The starting design is a nanobody whose three CDR loops lie across one face of a bacterial phosphoribosyltransferase. All structures and binding effects here are computed estimates that would need confirming by experiment.

Target: MDIERIKLFKDRKEAGIKLANILSKYKSQENILILALPRGGVPVAFEVAKSLKTTLDVFITRKLRFPDNPELAVGALAENGEIFLNKDLIDYCPDNYLEEETSFQKEEIKRRQILYRDGKGLPSFIGKDVILIDDGIATGATMIATIHALRASGIKKLIIALPVAPPGIVKELNKLADELVIIYTPSPFLAVGEHYQDFRQVSDDEVKEYLEEAKTIDQFHKEVRL

Starting binder: QVQLVESGGALVQPGGSLRLSCAASGFTSGSIAWRWYRQAPGKEREWVAGIVVGSTYTKYEDSVKGRFTISRDDARNTVYLQMNSLKPEDTAVYYCAKVVLIDFLGNEEYWGQGTQVTVSS

Computed backbone of the complex, before any changes:
Amino acid sequence: MDIERIKLFKDRKEAGIKLANILSKYKSQENILILALPRGGVPVAFEVAKSLKTTLDVFITRKLRFPDNPELAVGALAENGEIFLNKDLIDYCPDNYLEEETSFQKEEIKRRQILYRDGKGLPSFIGKDVILIDDGIATGATMIATIHALRASGIKKLIIALPVAPPGIVKELNKLADELVIIYTPSPFLAVGEHYQDFRQVSDDEVKEYLEEAKTIDQFHKEVRL
Amino acid sequence: QVQLVESGGALVQPGGSLRLSCAASGFTSGSIAWRWYRQAPGKEREWVAGIVVGSTYTKYEDSVKGRFTISRDDARNTVYLQMNSLKPEDTAVYYCAKVVLIDFLGNEEYWGQGTQVTVSS
């Protein structure tokens, strides 16, 4: 079997449907909030939110890229300003690089806040049971930064749910979350996209469309119940 | 299982040159950096040089800067240390190491067995 062709999912929709089945115990609970890491996490999280009849939102976190290798994260920046850095990589960065990269990613966060939330600020997560979703995780930089930001925001419970992740990150994520759900932990793990047949880039417009559709579905369920 | 094998250590006269190599095997993914260390008799091990995987960014200990050059061949999973203008104080066992990202919060460092470099007239 060709290791480069080990596909675990057709696309993010299938991954989201499978993840929702595992999370069925949370169906119709009013205190649940589904948070997606944009952009790739949104189609996955949409299927979960739809299946569980719960609210969907995003949490914006950006990788701080290494100067000449954008696949390598020197850290991550969450939209609430929380920053996480890999100390074994920072010393290699040129003077002022981290300041410049952080400033660049802050502007991208602002752009996404405007586009996805019509310029509204970060909503309150106080007292929520949060299910945090991405399409997969490689190094965990953005996920870990998001976890710390959410804990600082007064959430009640954190569930991390992922279609695919490397085995080596499971122990750390278990320490940080109240519950961890991962469908597959392939070994070897190459990259998130290698485990999907279709892993095309998710556009900003698609994210906005998923969020609008989820809002409509959520509003309908609340009105019907009452 | 992971393995690192150094080679190229030798006896050389002051002012001479050597090229050390270190080949890695058994690593799957998550490698972020290579490092060279050295340990002289009766001294603690000291860091000599480092290079980031997939990158041109390097760092050197001050006493070797301008004399030593670290380089890598990612396709062959190999790191090199070109040592020029060697001095008696460069005499040491030289170790290569590979830094692997384990869980983003922690890195793990794997070591070779070392290769002896002796600079003596």

Numbering runs sequentially along each chain, with no antibody scheme. CDR1 and CDR2 cover a hydrophobic patch formed by target F66, L72, L89 and Y92. At its edges, binder R35 forms a salt bridge with target D88, and CDR2 hydrogen-bonds to target D68 and N69. CDR3 sets its F104 among target G75, F84, A141 and I144. Each design is compared with the best so far, which I'll call the template.

The first design is L101N/D103V, in CDR3. L101 only grazes target N86 and T139, while D103 sits near the like charge of target E172. Introducing the pair greatly increases predicted affinity, and this becomes the template. V103 rests against target I169 and E172, N101 stays peripheral, and binder F104 gains a backbone hydrogen bond to target T139. Relief of charge repulsion is the likeliest reason, although neither replacement is tested alone.

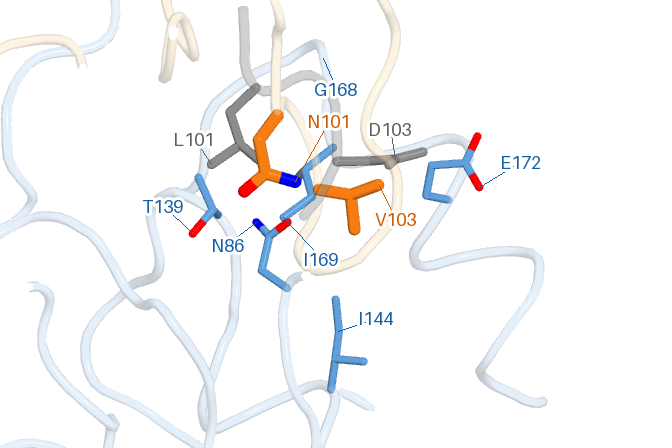
L101N/D103V near target N86, T139, I169 and E172, with old side chains gray, new ones orange and target residues blue. In every panel, a dashed line is a polar contact in that particular model; a bond that most other predictions lack is treated as absent in the text.

Next is G50S/G54Y/L105V. In CDR2, G50 brushes target Y92 and G54 brushes target D68 and N69, while L105 in CDR3 lies against target F84 and N86. Modeling suggests that the binder loses a great deal of affinity. S50 hydrogen-bonds to target Y92 and Y54 makes little contact, while V105 trades its old partners for target E172. Lost cover over target F84 or crowding at binder position 50 could each contribute.

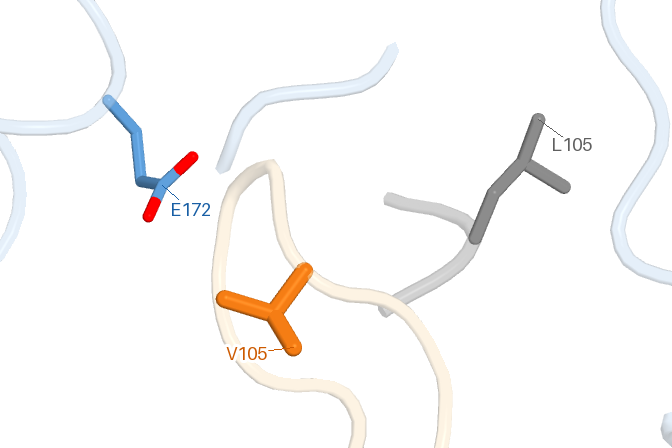
L105V beside target E172, with the old binder laid onto the new pose.

G50Y/I51V/F104M changes two CDR2 residues that skim target Y92, along with the ring seated between target F84, A141 and I144. This variant is expected to be far less able to bind. No reliable bound arrangement emerges, so there are no contacts to interpret and no way to single out one replacement.

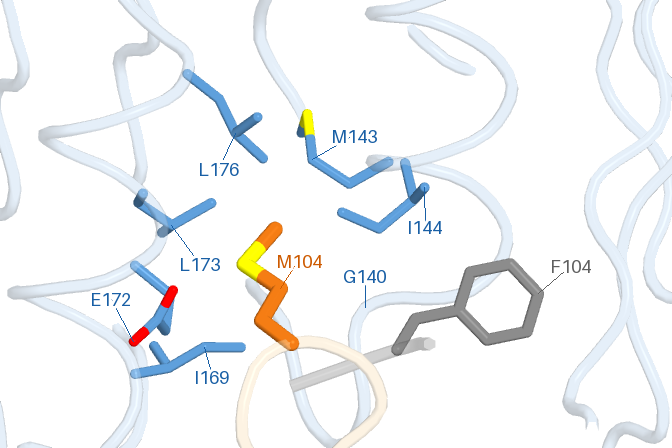
F104M with target I144, I169, E172 and L173.

In I32N/S55N, the CDR1 isoleucine starts out against target L72 and L89, and the CDR2 serine touches target F66 and hydrogen-bonds to D68. Introducing the asparagines lowers predicted affinity. The binder shifts, N32 keeps only target L72, and N55 has no steady partner. Binder V53 and T56 also lose their hydrogen bonds to target N69 and D68. A polar amide probably suits the leucine patch poorly, though either replacement could cause the shift.

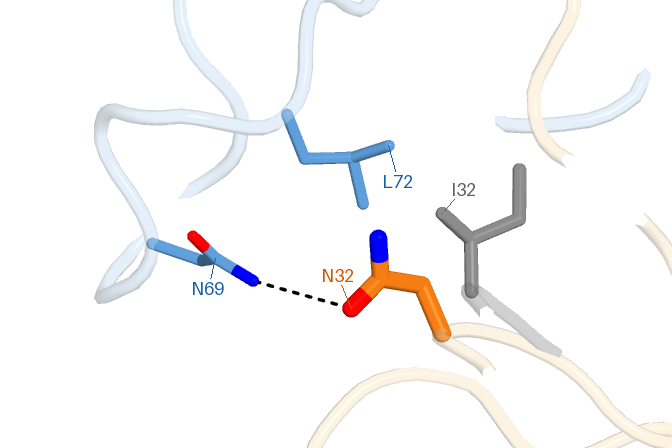
I32N near target N69 and L72, with the old binder laid onto the new pose.

G50L changes only the glycine that skims target Y92. In the model, the binder loses much of its affinity and has no dependable placement on the target. A side chain here is therefore enough to do harm, perhaps because there is little room for one.

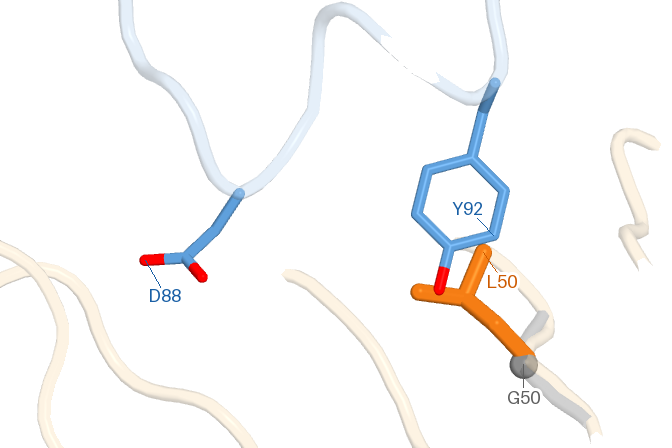
G50L near target D88 and Y92, with the variant laid onto the earlier design's pose.

S55G/F104Y/N107L alters the serine bonded to target D68, the ring beside target F84, and a CDR3 asparagine that hydrogen-bonds to target N86 and D88. The variant is predicted to be far less able to bind. Its position is too uncertain for contacts to explain why. Glycine and leucine cannot make the old side-chain hydrogen bonds, and a tyrosine hydroxyl may be costly to bury.

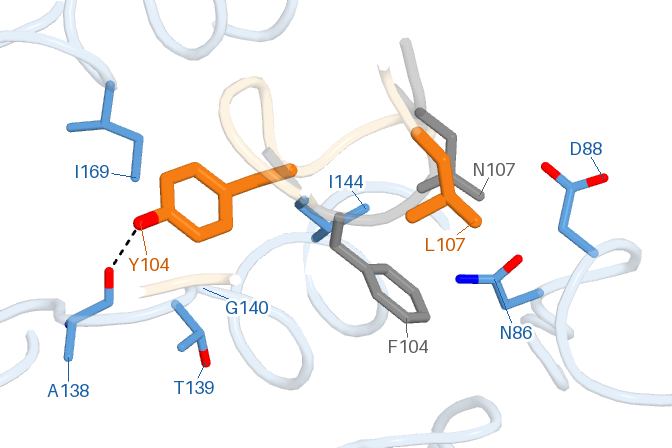
F104Y and N107L with target N86, D88, T139 and I144.

A33V enlarges a CDR1 residue that has no consistent contact with the target. Introducing it raises predicted affinity, so it joins L101N/D103V in the template. V33 now reaches target Y92. Its extra methyl groups probably fill a small gap beside that aromatic ring.

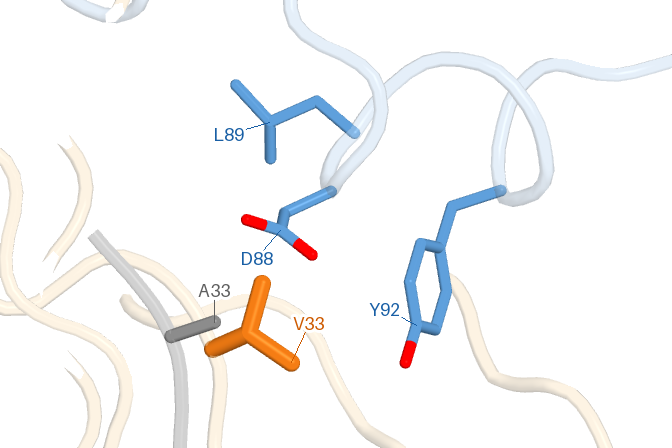
A33V with target D88, L89 and Y92.

F104V removes the CDR3 ring that contacts target A73, G75, A76, F84, A141 and I144. Modeling suggests that the binder loses affinity. V104 keeps target I144 but otherwise moves over to I169, E172 and L173, and the backbone hydrogen bond to target T139 disappears. Hydrophobicity alone seems insufficient here, and the pocket likely needs the reach and flat shape of phenylalanine.

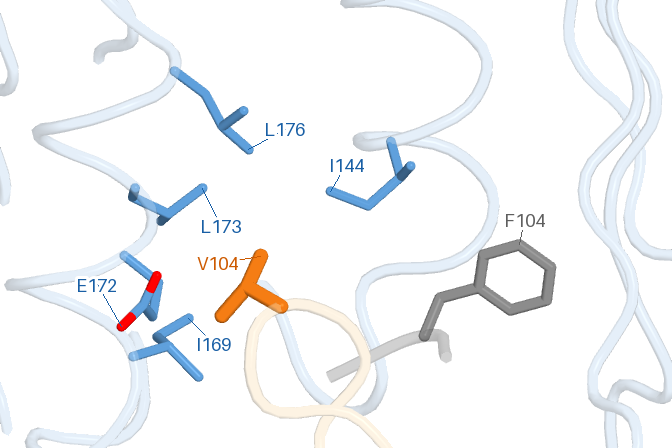
F104V among target I144, I169, E172 and L173, with the old binder laid onto the new pose.

G50K puts a long, charged side chain on the CDR2 glycine at the fringe of target Y92. This is expected to leave the binder much less able to bind. K50 does lie against that tyrosine, but binder F104 loses target A76 and its bond to T139, and binder V99 leaves target D88. As with leucine, added bulk may disturb how the whole binder sits.

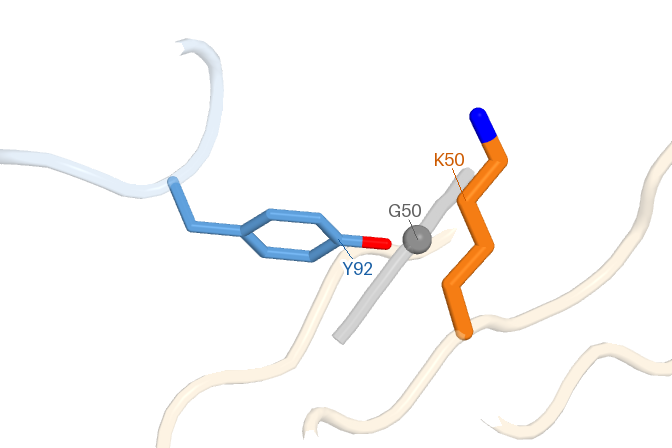
G50K beside target Y92.

V99Y replaces the CDR3 valine that leans on target D88. Introducing tyrosine decreases computed affinity. Y99 retains the contact, but binder N107 loses its hydrogen bond to target N86, and binder F104 draws away from target A76 and I144. The larger residue appears to displace the loop without finding a new partner.

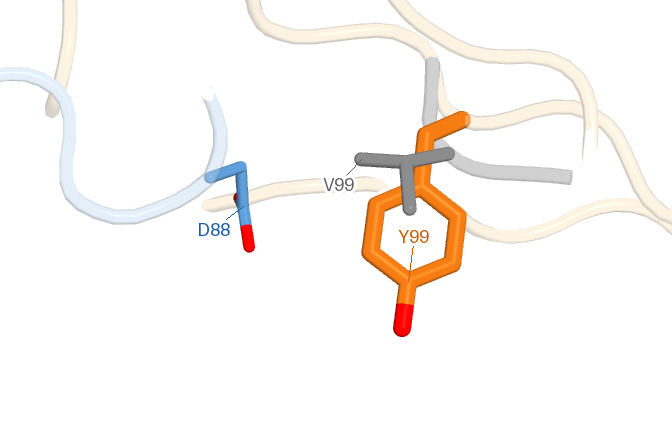
V99Y beside target D88.

Y57I/F104R changes the CDR2 tyrosine lying across target F66, P67, D68 and P94, together with the pocket phenylalanine. Modeling points to a large loss of affinity. I57 keeps most of those contacts, exchanging target P94 for Y92, while R104 gives up the pocket for a salt bridge with target E172. An emptied pocket would fit the F104V result, though I57 may share responsibility.

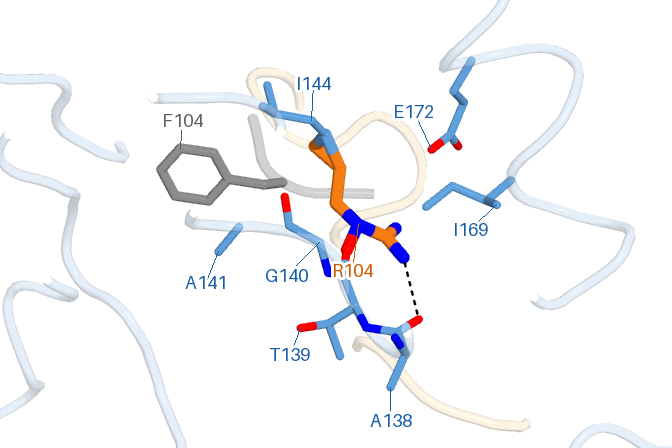
F104R with target T139, A141, I144 and E172.

V33W enlarges the CDR1 valine touching target Y92. The variant is predicted to be far less able to bind. W33 meets target D88 and L89 instead, while binder V99 loses target D88 and binder N107 loses its bond to target N86. Since valine beats both alanine and tryptophan, the space probably fits only a modest side chain.

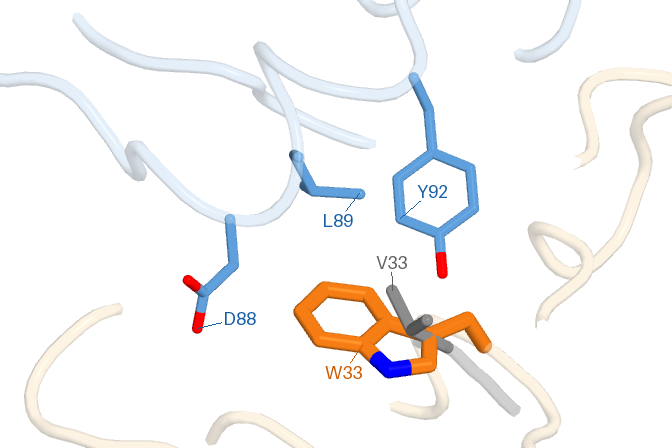
V33W with target D88, L89 and Y92.

R35Y replaces the CDR1 arginine paired with target D88. Introducing it sharply reduces predicted affinity. Y35 still hydrogen-bonds to that aspartate, but a neutral hydroxyl is apparently a poor substitute for a positive charge facing the carboxylate.

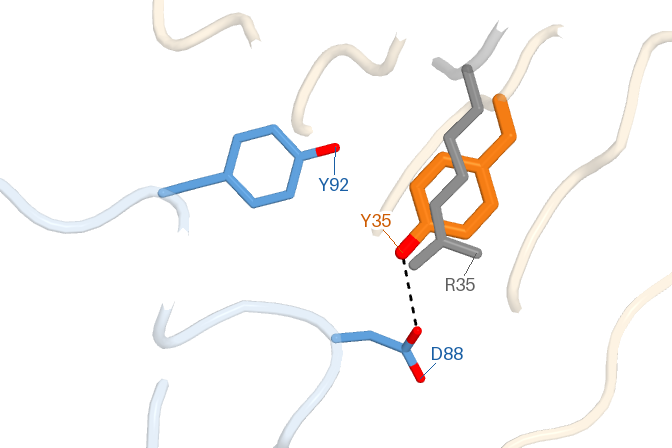
R35Y with target D88 and Y92.

Y57R/N101E/G106L spans two loops. Y57 covers target F66, P67, D68 and P94, N101 only grazes target N86 and T139, and G106 in CDR3 has no steady partner. Modeling suggests that the binder gains affinity, and all three replacements enter the template. R57 lies along target F66, Y92 and P94 and hydrogen-bonds to the Y92 backbone. E101 hydrogen-bonds to target N86 and touches T139, while L106 reaches target E172. Each makes a plausible contribution, so the gain belongs to the set.

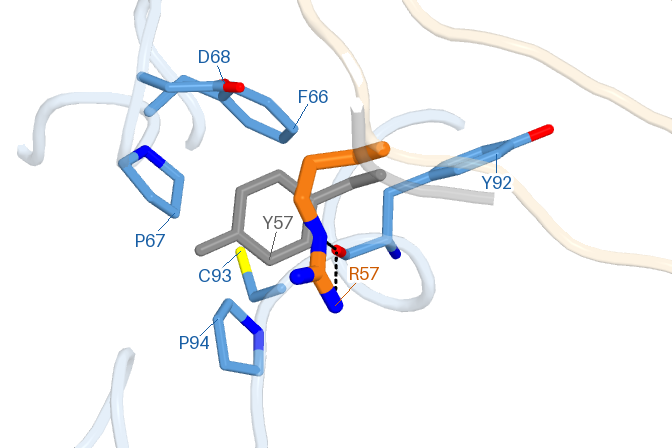
Y57R with target F66, D68, Y92 and P94.

V52W enlarges the CDR2 valine nestled among target F66, L89 and Y92. This is expected to leave the binder far less able to bind. W52 keeps those neighbors and adds target L72, but binder V53 and T56 lose their hydrogen bonds to target N69 and D68. The indole probably props CDR2 away from the target loop, costing more than the added contact returns.

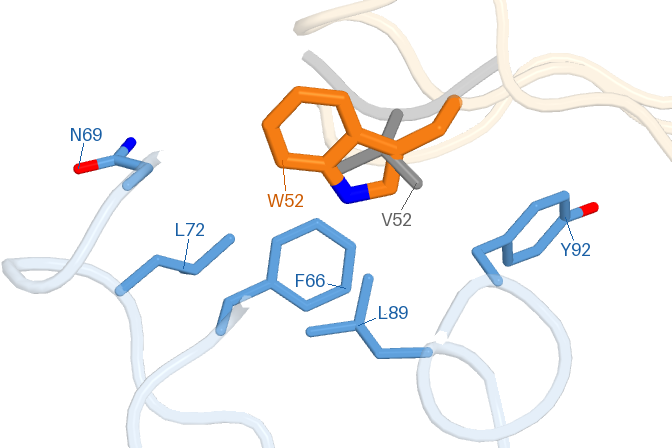
V52W among target F66, N69, L72, L89 and Y92.

G54F adds a ring to the CDR2 glycine that brushes target D68 and N69. Introducing it leaves predicted affinity about the same, and the template is kept. F54 hardly engages those residues either, so it likely points toward solvent. That tolerance also makes G54Y a less likely cause of the loss in G50S/G54Y/L105V.

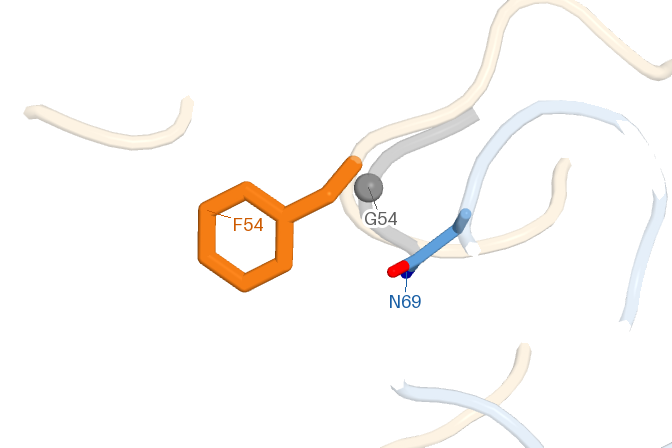
G54F beside target N69.

The best design overall is A33V/Y57R/L101E/D103V/G106L relative to the start. It is predicted to bind far better, with a confidently modeled interface.

Final binder: QVQLVESGGALVQPGGSLRLSCAASGFTSGSIVWRWYRQAPGKEREWVAGIVVGSTRTKYEDSVKGRFTISRDDARNTVYLQMNSLKPEDTAVYYCAKVVEIVFLLNEEYWGQGTQVTVSS

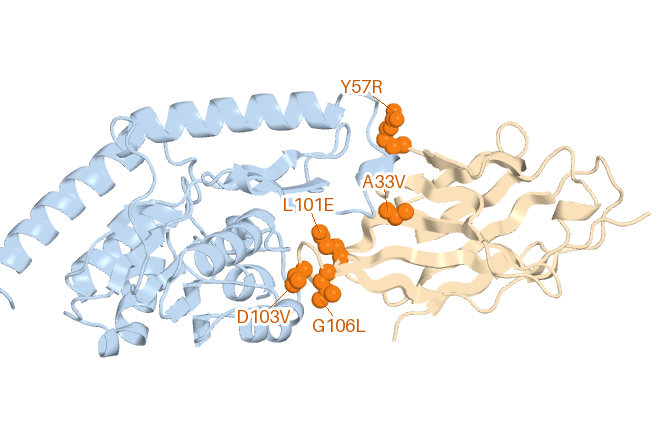
The whole final complex, with the target pale blue, the binder pale orange and side chains that differ from the start as orange spheres.

For this target, the predictions favor phenylalanine at binder position 104, filling the pocket by target F84, A141 and I144, and arginine at 35, paired with target D88. Over the target's F66, L72, L89 and Y92 patch, they favor moderately sized aliphatic residues: binder I32, V33 and V52. Hydrogen bonds frame these contacts, from binder V53, S55 and T56 to target D68 and N69, and from binder N107 to target N86 and D88. With support only from combined replacements, they also favor uncharged V103 and L106 near target E172, R57 at the backbone of target Y92, and E101 beside target N86.

The predictions argue against an acid at binder position 103, replacing the glycine at 50, and large aromatics at 33, 52 or 99, although 54 tolerates a ring. Added bulk is favored where it fills a gap while leaving the phenylalanine seated and the surrounding hydrogen bonds intact.